The binder covered a surface of a Knr4/Smi1-like domain-containing protein from Acinetobacter where a polar loop region, rich in basic residues, lay beside a helix bearing both charged and hydrophobic side chains. Every structure and binding outcome described here came from prediction, and none from measurement.

Target sequence: MRLGQAIEENLEKRNQIIKRMNHVLTLDKDYIEFLEKFKNNEIIPDIIIWGYEESLKENRYLQEKYPEIAQQLWGIGCTGQGDKWFLDKKESPTVLFYDHNQGEYQSIDQFLSLNINFKDFLTMAFHYQALEQELDKNENLSKDEQEKFKQTMSTISKDLYALYPFKYF

Starting minibinder, 86 residues: GTLKEKLYSEILKIIEDEVASGSTLYAEDIIEAEVYNVIGKYGLKEDEELIMKYVDMGVTAVAEGSYELAKKTAKELTEMILEVNS

This is the structural model for those sequences.
Amino acid sequence: MRLGQAIEENLEKRNQIIKRMNHVLTLDKDYIEFLEKFKNNEIIPDIIIWGYEESLKENRYLQEKYPEIAQQLWGIGCTGQGDKWFLDKKESPTVLFYDHNQGEYQSIDQFLSLNINFKDFLTMAFHYQALEQELDKNENLSKDEQEKFKQTMSTISKDLYALYPFKYF
Amino acid sequence: GTLKEKLYSEILKIIEDEVASGSTLYAEDIIEAEVYNVIGKYGLKEDEELIMKYVDMGVTAVAEGSYELAKKTAKELTEMILEVNS
């Protein structure tokens, strides 16, 4: 596996300005920058990050159907299976995951925090993208490669590999 | 042909999606952003004010129960854009 190899692909860029960001200004600074600069992006099938318009539409739905969840969380993306990614609205926001197999949202206790901010989430996402590319070339990773990947996740955040909901090895 | 149909379809979709939501929450921000996407896709910077006006008219027409007026509004906007840019 090519751990640490720089991601050569650019995120798909937004060409049109956003005049108003008042609905998200209190969230993660790097997330706000993402909405300004980029469109919907599928980094891997398990991490699809919504652009500005989609984030507003999805969070409108969340606010109207699940206002107690929307009060605490802002949806930022999804998986190809219908799971959802969120940022909390705390002073130092962190990323959370909701497994769609739990059905309708009922309480914050159903959400799993990765304990990382948006910038680290994006960095993590590109490492998983590189892992998927490596697995497309090779059927399996050696134990040394597996351990190197776990160490890379640990440099982002101590428990990140264990907390990430999808396992490749 | 297909340019006229694509532009009409995209304008009408903006109107339909926002009315179909049944909510005004974030509607102005969503409409503005989607109009700017159409402007960028078709190179319509000089037509911004016209497009925003007609989209607002179309949304109002559907909200008042006149879907045929909204279709007519989207069609008229499309034709005006193509005429000015021909």

Initially, binder Glu18 in the first helix and Ser23, Leu25 and Tyr26 in the following loop gathered around target Arg60 and Glu64, while the binder's second helix spanned the target's helix and loop region. Each step applied one or more swaps to the parent sequence, meaning the best design up to that point. Swapped residues always belonged to the binder.

Step 1 put tyrosine in place of Leu25. Predicted affinity rose, and the variant became the parent sequence. Both loop residues made a backbone hydrogen bond to target Arg60 and rested against Arg60 and Gln63, but an aromatic ring may have covered those long side chains better. Elsewhere, binder Asp29 gained a hydrogen bond to target Asn22, and contacts with target Lys19 disappeared.

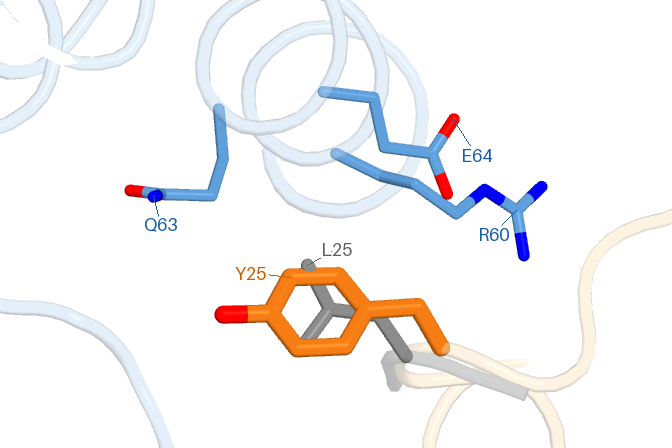
Tyrosine in place of Leu25 near target Arg60, Gln63 and Glu64, with the old side chain gray, the new one orange and target residues blue. Dashes in these pictures mark polar contacts in a single prediction; the text goes by what most predictions agree on, which may be fewer bonds.

With phenylalanine in place of Tyr26 in step 2, binding was expected to decrease sharply. The ring still met target His23, Leu56 and Arg60 and added Asn59 and Trp74, while binder Asp29 lost its bond to target Asn22. Only a hydroxyl had been removed, suggesting that it mattered, although no hydrogen bond from it was seen.

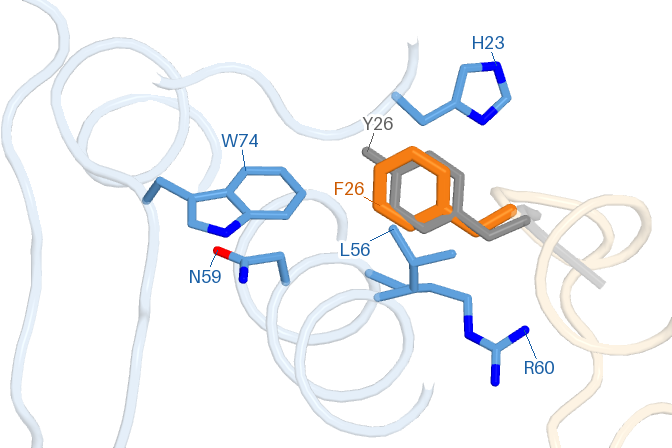
Phenylalanine in place of Tyr26, with target His23, Leu56, Asn59, Arg60 and Trp74.

Step 3 combined leucine in place of Tyr26, serine in place of Asp29 and leucine in place of Lys41. The modelled grip loosened greatly. The variant could not be placed reliably on the target. In the parent sequence, Tyr26 had supplied aromatic packing, Asp29 had bonded to target Arg20, Asn22 and His23, and Lys41 had leaned on target Asn15, so any of the swaps could have contributed.

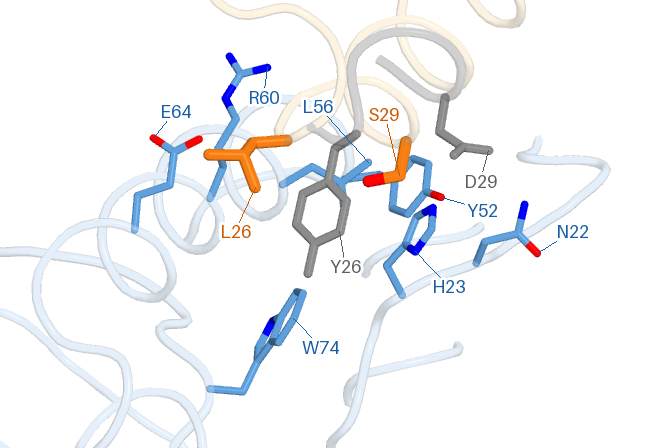
Serine in place of Asp29 and leucine in place of Tyr26, overlaid on the earlier pose near target Asn22, His23, Leu56 and Arg60.

For histidine in place of Asn37 in step 4, predicted affinity fell. This second-helix asparagine had lain against target Asn15 and exchanged hydrogen bonds with it, whereas histidine only grazed target Asn15 and Glu53. The ring probably could not reproduce that close polar fit.

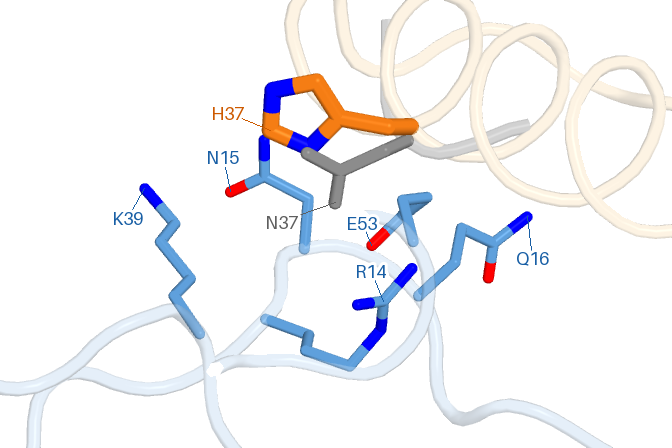
Histidine in place of Asn37, with target Arg14, Asn15, Gln16, Lys39 and Glu53.

Once step 5 placed glutamine in place of Met52, binding was expected to stay about level, and the parent sequence was retained. Either side chain only brushed target Arg20 from the third helix, consistent with a peripheral position.

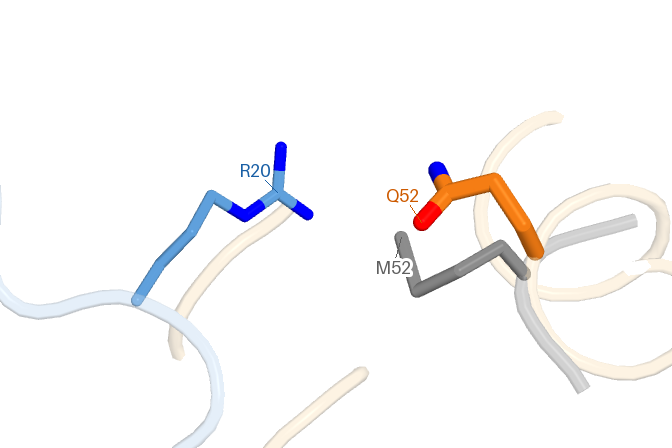
Glutamine in place of Met52, beside target Arg20.

Step 6 introduced phenylalanine in place of Tyr8, glutamate in place of Tyr36 and aspartate in place of Asn37. The predicted grip tightened, and all three swaps were carried forward. Asp37 formed a salt bridge with target Arg14 and hydrogen bonds to Asn15 and the backbone of Asn15 and Gln16. Binder position 8 had no lasting target contact, and Glu36 gave up most of the tyrosine's packing against target Gln16. A carboxylate facing a basic loop was a plausible source of the gain, but it was not tested alone.

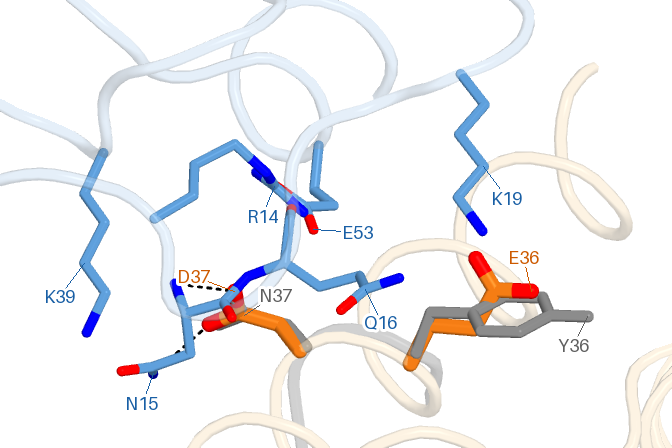
Aspartate in place of Asn37 and glutamate in place of Tyr36, near target Arg14, Asn15, Gln16 and Lys39.

Step 7 put phenylalanine in place of Tyr26 in the updated parent sequence. Computed affinity fell steeply. Both rings touched target His23, Leu56, Arg60 and Trp74, but farther away binder Asp37 lost its bonds to target Arg14 and Asn15. Local packing again failed to explain the preference for tyrosine.

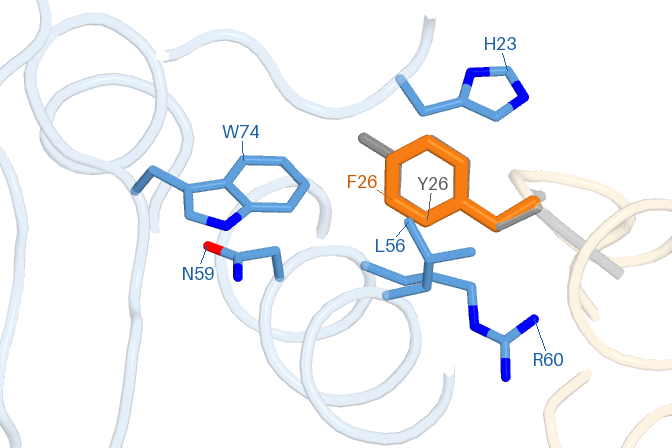
Phenylalanine in place of Tyr26, among target His23, Leu56, Arg60 and Trp74.

Step 8 brought tyrosine in place of Glu34, threonine in place of Asp37 and tryptophan in place of Glu48. Binding was expected to decrease markedly, and no dependable arrangement of the complex emerged. Glu34 had paired with target Lys57 and Asp37 with target Arg14, while Glu48 scarcely reached the target. Lost bonding at position 37 or the added bulk may have been responsible.

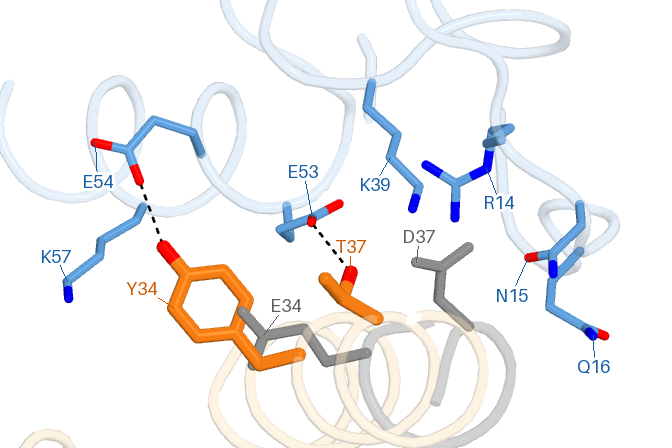
Threonine in place of Asp37 and tyrosine in place of Glu34, near target Arg14, Asn15, Glu53 and Lys57.

Step 9 tested leucine in place of Ala27, leucine in place of Glu34 and arginine in place of Glu46. The modelled grip loosened. Position 27 remained at the fringe of target Arg60, and Leu34 kept contact with target Glu53 but could not pair with Lys57. Arg46, in a binder loop, preserved a hydrogen bond to target Gln16 but brought positive charge close to Lys19, a possible source of repulsion.

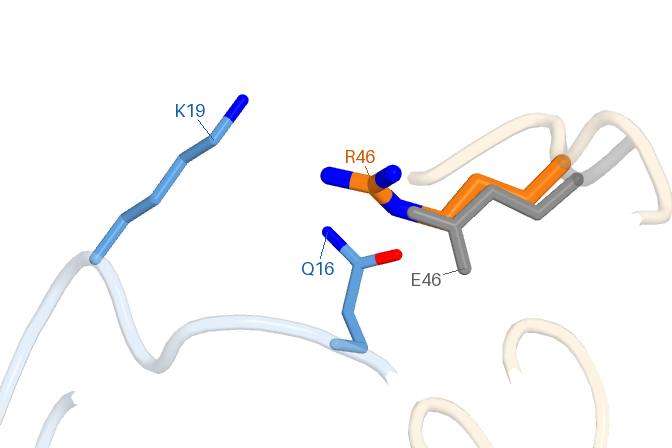
Arginine in place of Glu46, with target Gln16 and Lys19.

With aspartate in place of Glu18, glutamine in place of Lys41 and serine in place of Glu46 in step 10, predicted affinity fell far below that of the parent sequence. Asp18 retained the salt bridge to target Arg60, but Gln41 left target Asn15 and Ser46 no longer bonded to target Gln16. Binder Tyr25 also lost its backbone bond to target Arg60, so the cost may have been spread across the interface.

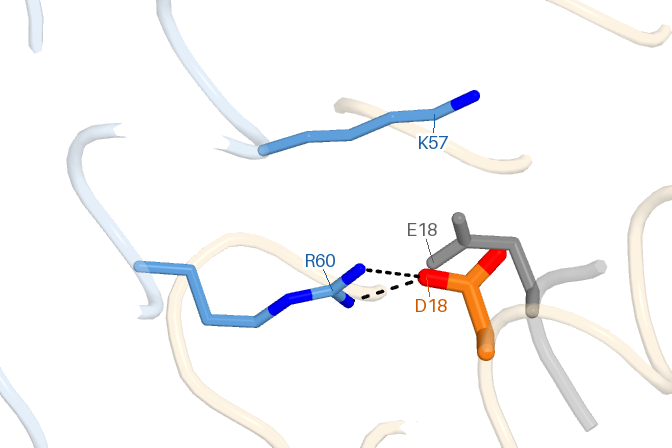
Aspartate in place of Glu18, with target Lys57 and Arg60.

Step 11 restored leucine in place of Tyr25, and binding was expected to decrease. Leucine held on to target Arg60 but no longer covered Gln63, and binder Ala33 parted from target Tyr52. Together with step 1, this supported a preference for the larger, aromatic side chain.

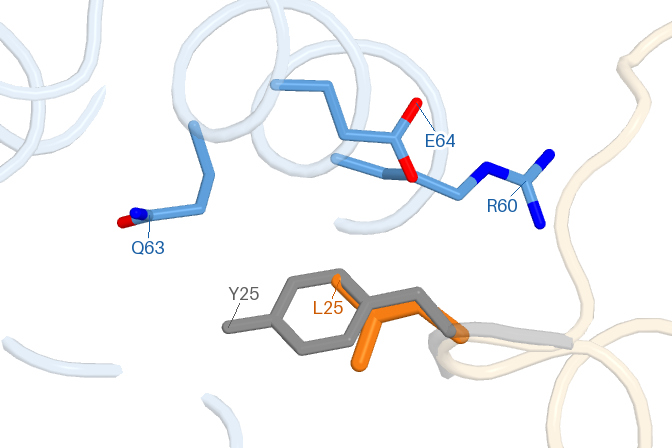
Leucine in place of Tyr25, with target Arg60, Gln63 and Glu64.

With histidine in place of Ser23 in step 12, the predicted grip loosened severely. The loop serine had formed a hydrogen bond with target Glu64, and a ring may have been too large to do likewise. The variant's position on the target was too uncertain to confirm this.

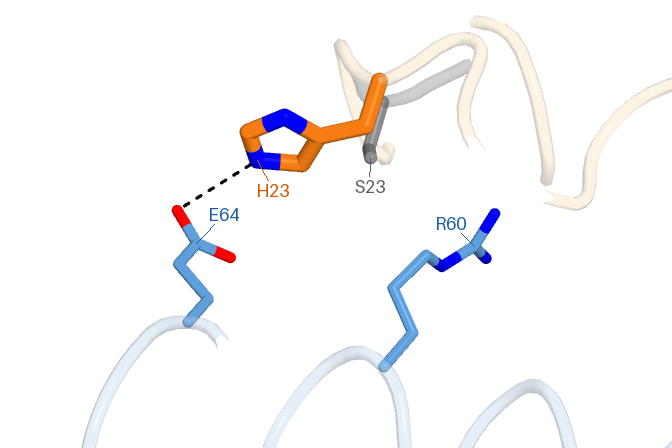
Histidine in place of Ser23, near target Arg60 and Glu64.

Step 13 joined aspartate in place of Ala33, tyrosine in place of Glu36 and aspartate in place of Gly40. Computed affinity dropped sharply. Ala33 had nestled against target Tyr52 and Glu53. Aspartate there lost the Tyr52 contact and set its charge beside the acidic Glu53; it also paired with target Arg14, which binder Asp37 relinquished. Tyr36 regained packing against target Gln16, and position 40 stayed marginal. Repulsion and competition for the arginine were plausible causes, though the swaps were not separated.

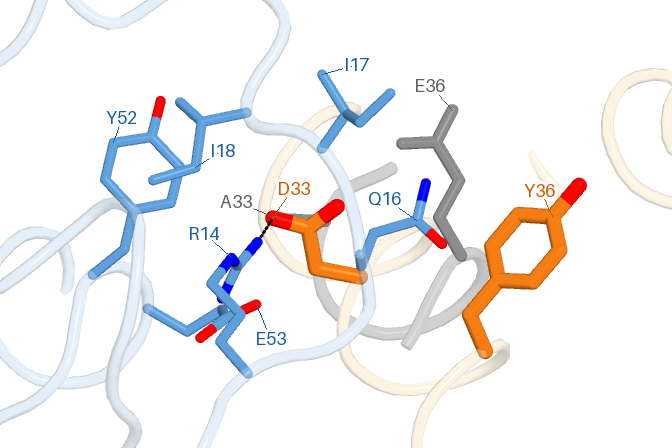
Aspartate in place of Ala33 and tyrosine in place of Glu36, near target Arg14, Gln16, Tyr52 and Glu53.

Once step 14 set glutamine in place of Glu18, glutamate in place of Ser23 and tryptophan in place of Asp29, binding was expected to decrease greatly. The new contacts could not be assigned with confidence. In chemical terms, the swaps removed a charge partner of target Arg60, put an acid where serine had bonded to target Glu64, and replaced a small partner of target His23 with a bulky one.

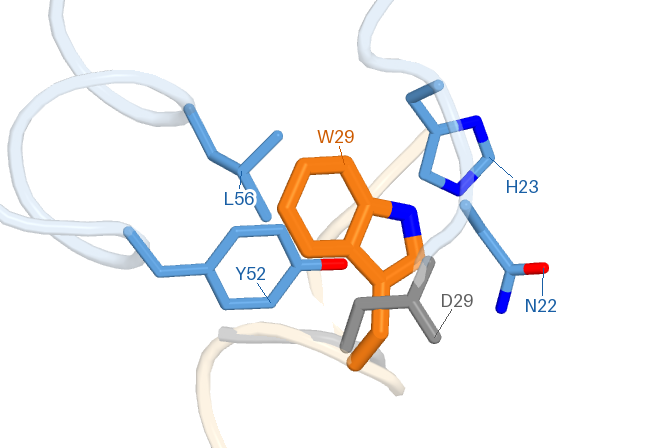
Tryptophan in place of Asp29, overlaid on the earlier pose near target Asn22, His23, Tyr52 and Leu56.

Step 15 put alanine in place of Gly58. The modelled grip neither tightened nor loosened appreciably, and the swap was not kept. Alanine generally suits helices better than glycine, but neither residue made sustained contact with the target from this third-helix position.

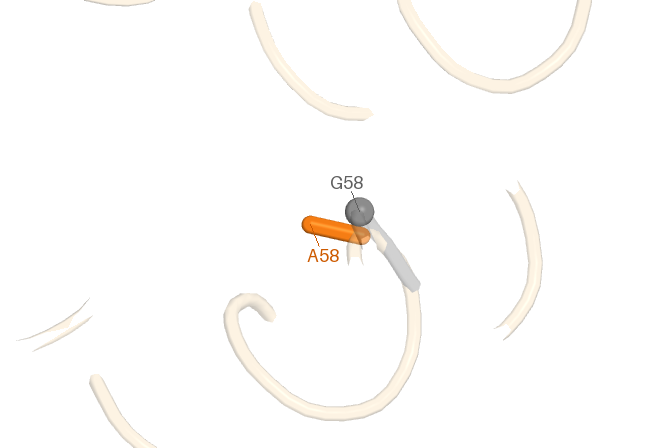
Alanine in place of Gly58, with no target residue near enough to show.

For alanine in place of Ile30 in step 16, predicted affinity fell steeply, and the binder had no well-defined placement. Isoleucine had extended from the second helix onto target Leu56 and Lys57. A methyl group was probably too small to maintain this hydrophobic anchor.

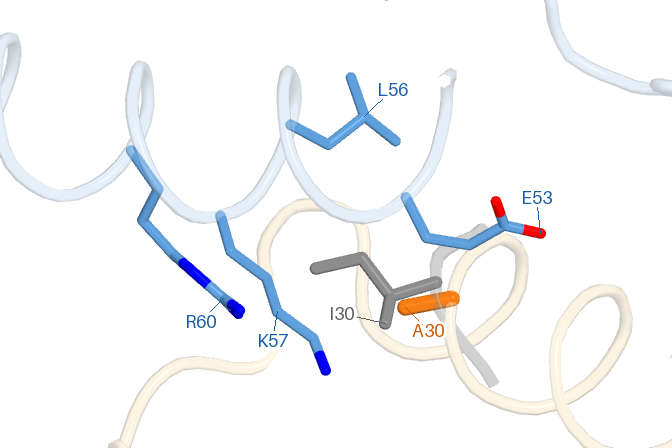
Alanine in place of Ile30, with target Glu53, Leu56, Lys57 and Arg60.

With alanine in place of Glu34 in step 17, binding was expected to increase, and the variant became the parent sequence. The salt bridge to target Lys57 vanished, but Ala34 stayed against target Glu53 and added a backbone hydrogen bond to it, while binder Asp37 gained a salt bridge to target Lys39. Removing one acid from beside another may have outweighed the lost ion pair. Leucine and tyrosine had also removed that charge, but were bulkier and came with other swaps.

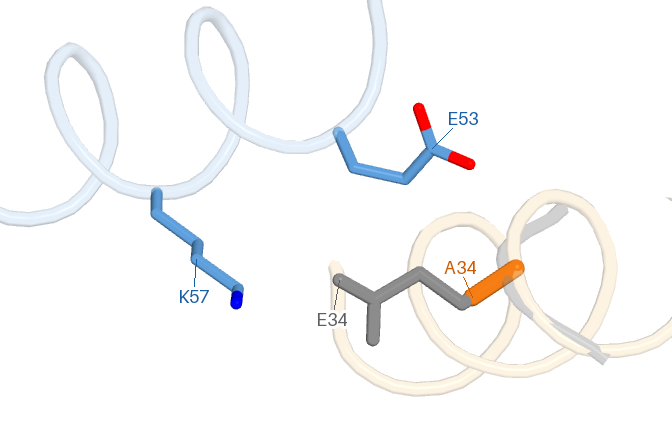
Alanine in place of Glu34, with target Glu53 and Lys57.

Step 18 combined glutamate in place of Asp29, glutamate in place of Ala34 and arginine in place of Lys41. The predicted grip loosened. Glu29 kept its bond to target His23 but lost the one to Asn22, and Glu34 recovered target Lys57 while losing the backbone bond to Glu53. Arg41 only skimmed target Asn15, with which binder Asp37 also lost contacts. Reversal of the preceding swap probably contributed.

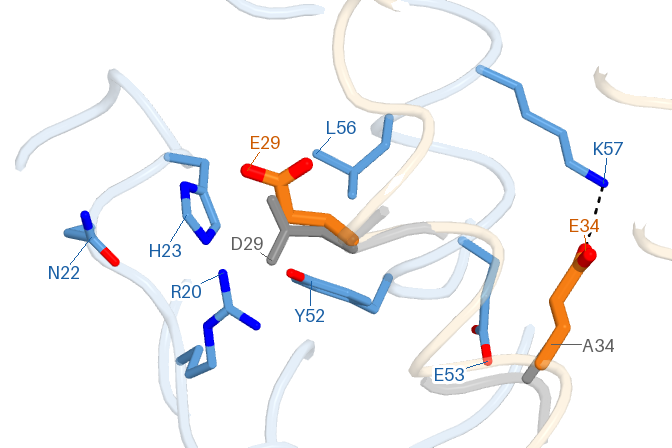
Glutamate in place of both Asp29 and Ala34, near target Asn22, His23, Glu53 and Lys57.

The best design overall came from step 17. It differed from the start by Phe8, Tyr25, Ala34, Glu36 and Asp37, and was predicted to bind far better, through a confidently modelled interface.

Final sequence: GTLKEKLFSEILKIIEDEVASGSTYYAEDIIEAAVEDVIGKYGLKEDEELIMKYVDMGVTAVAEGSYELAKKTAKELTEMILEVNS

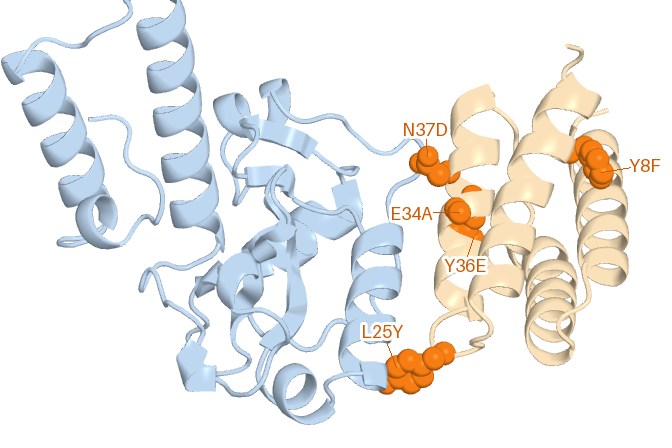
The whole final complex, with the target pale blue, the binder pale orange and side chains that differ from the start as orange spheres.

Against the target's helix, the predictions favored tyrosine at binder position 25 over target Arg60 and Gln63, tyrosine specifically at 26 among target His23, Leu56 and Arg60, and a sizeable hydrophobic residue, isoleucine, at 30. Binder Glu18 and the small Ser23 supplied polar partners for target Arg60 and Glu64, and alanines at 33 and 34 suited the surface around target Glu53. Toward the target's loops, the favored design offered short acids, Asp29 for target Asn22 and His23 and Asp37 for target Asn15, Gln16 and Lys39, supported by binder Glu32, Lys41 and Glu46, although this evidence came mostly from contacts and combined swaps. The predictions disfavored removing the hydroxyl at 26, shrinking position 30 and placing histidine at 23 or 37. Less directly, they argued against acids beside target Glu53, even ones that formed a salt bridge, and against positive charge beside target Lys19.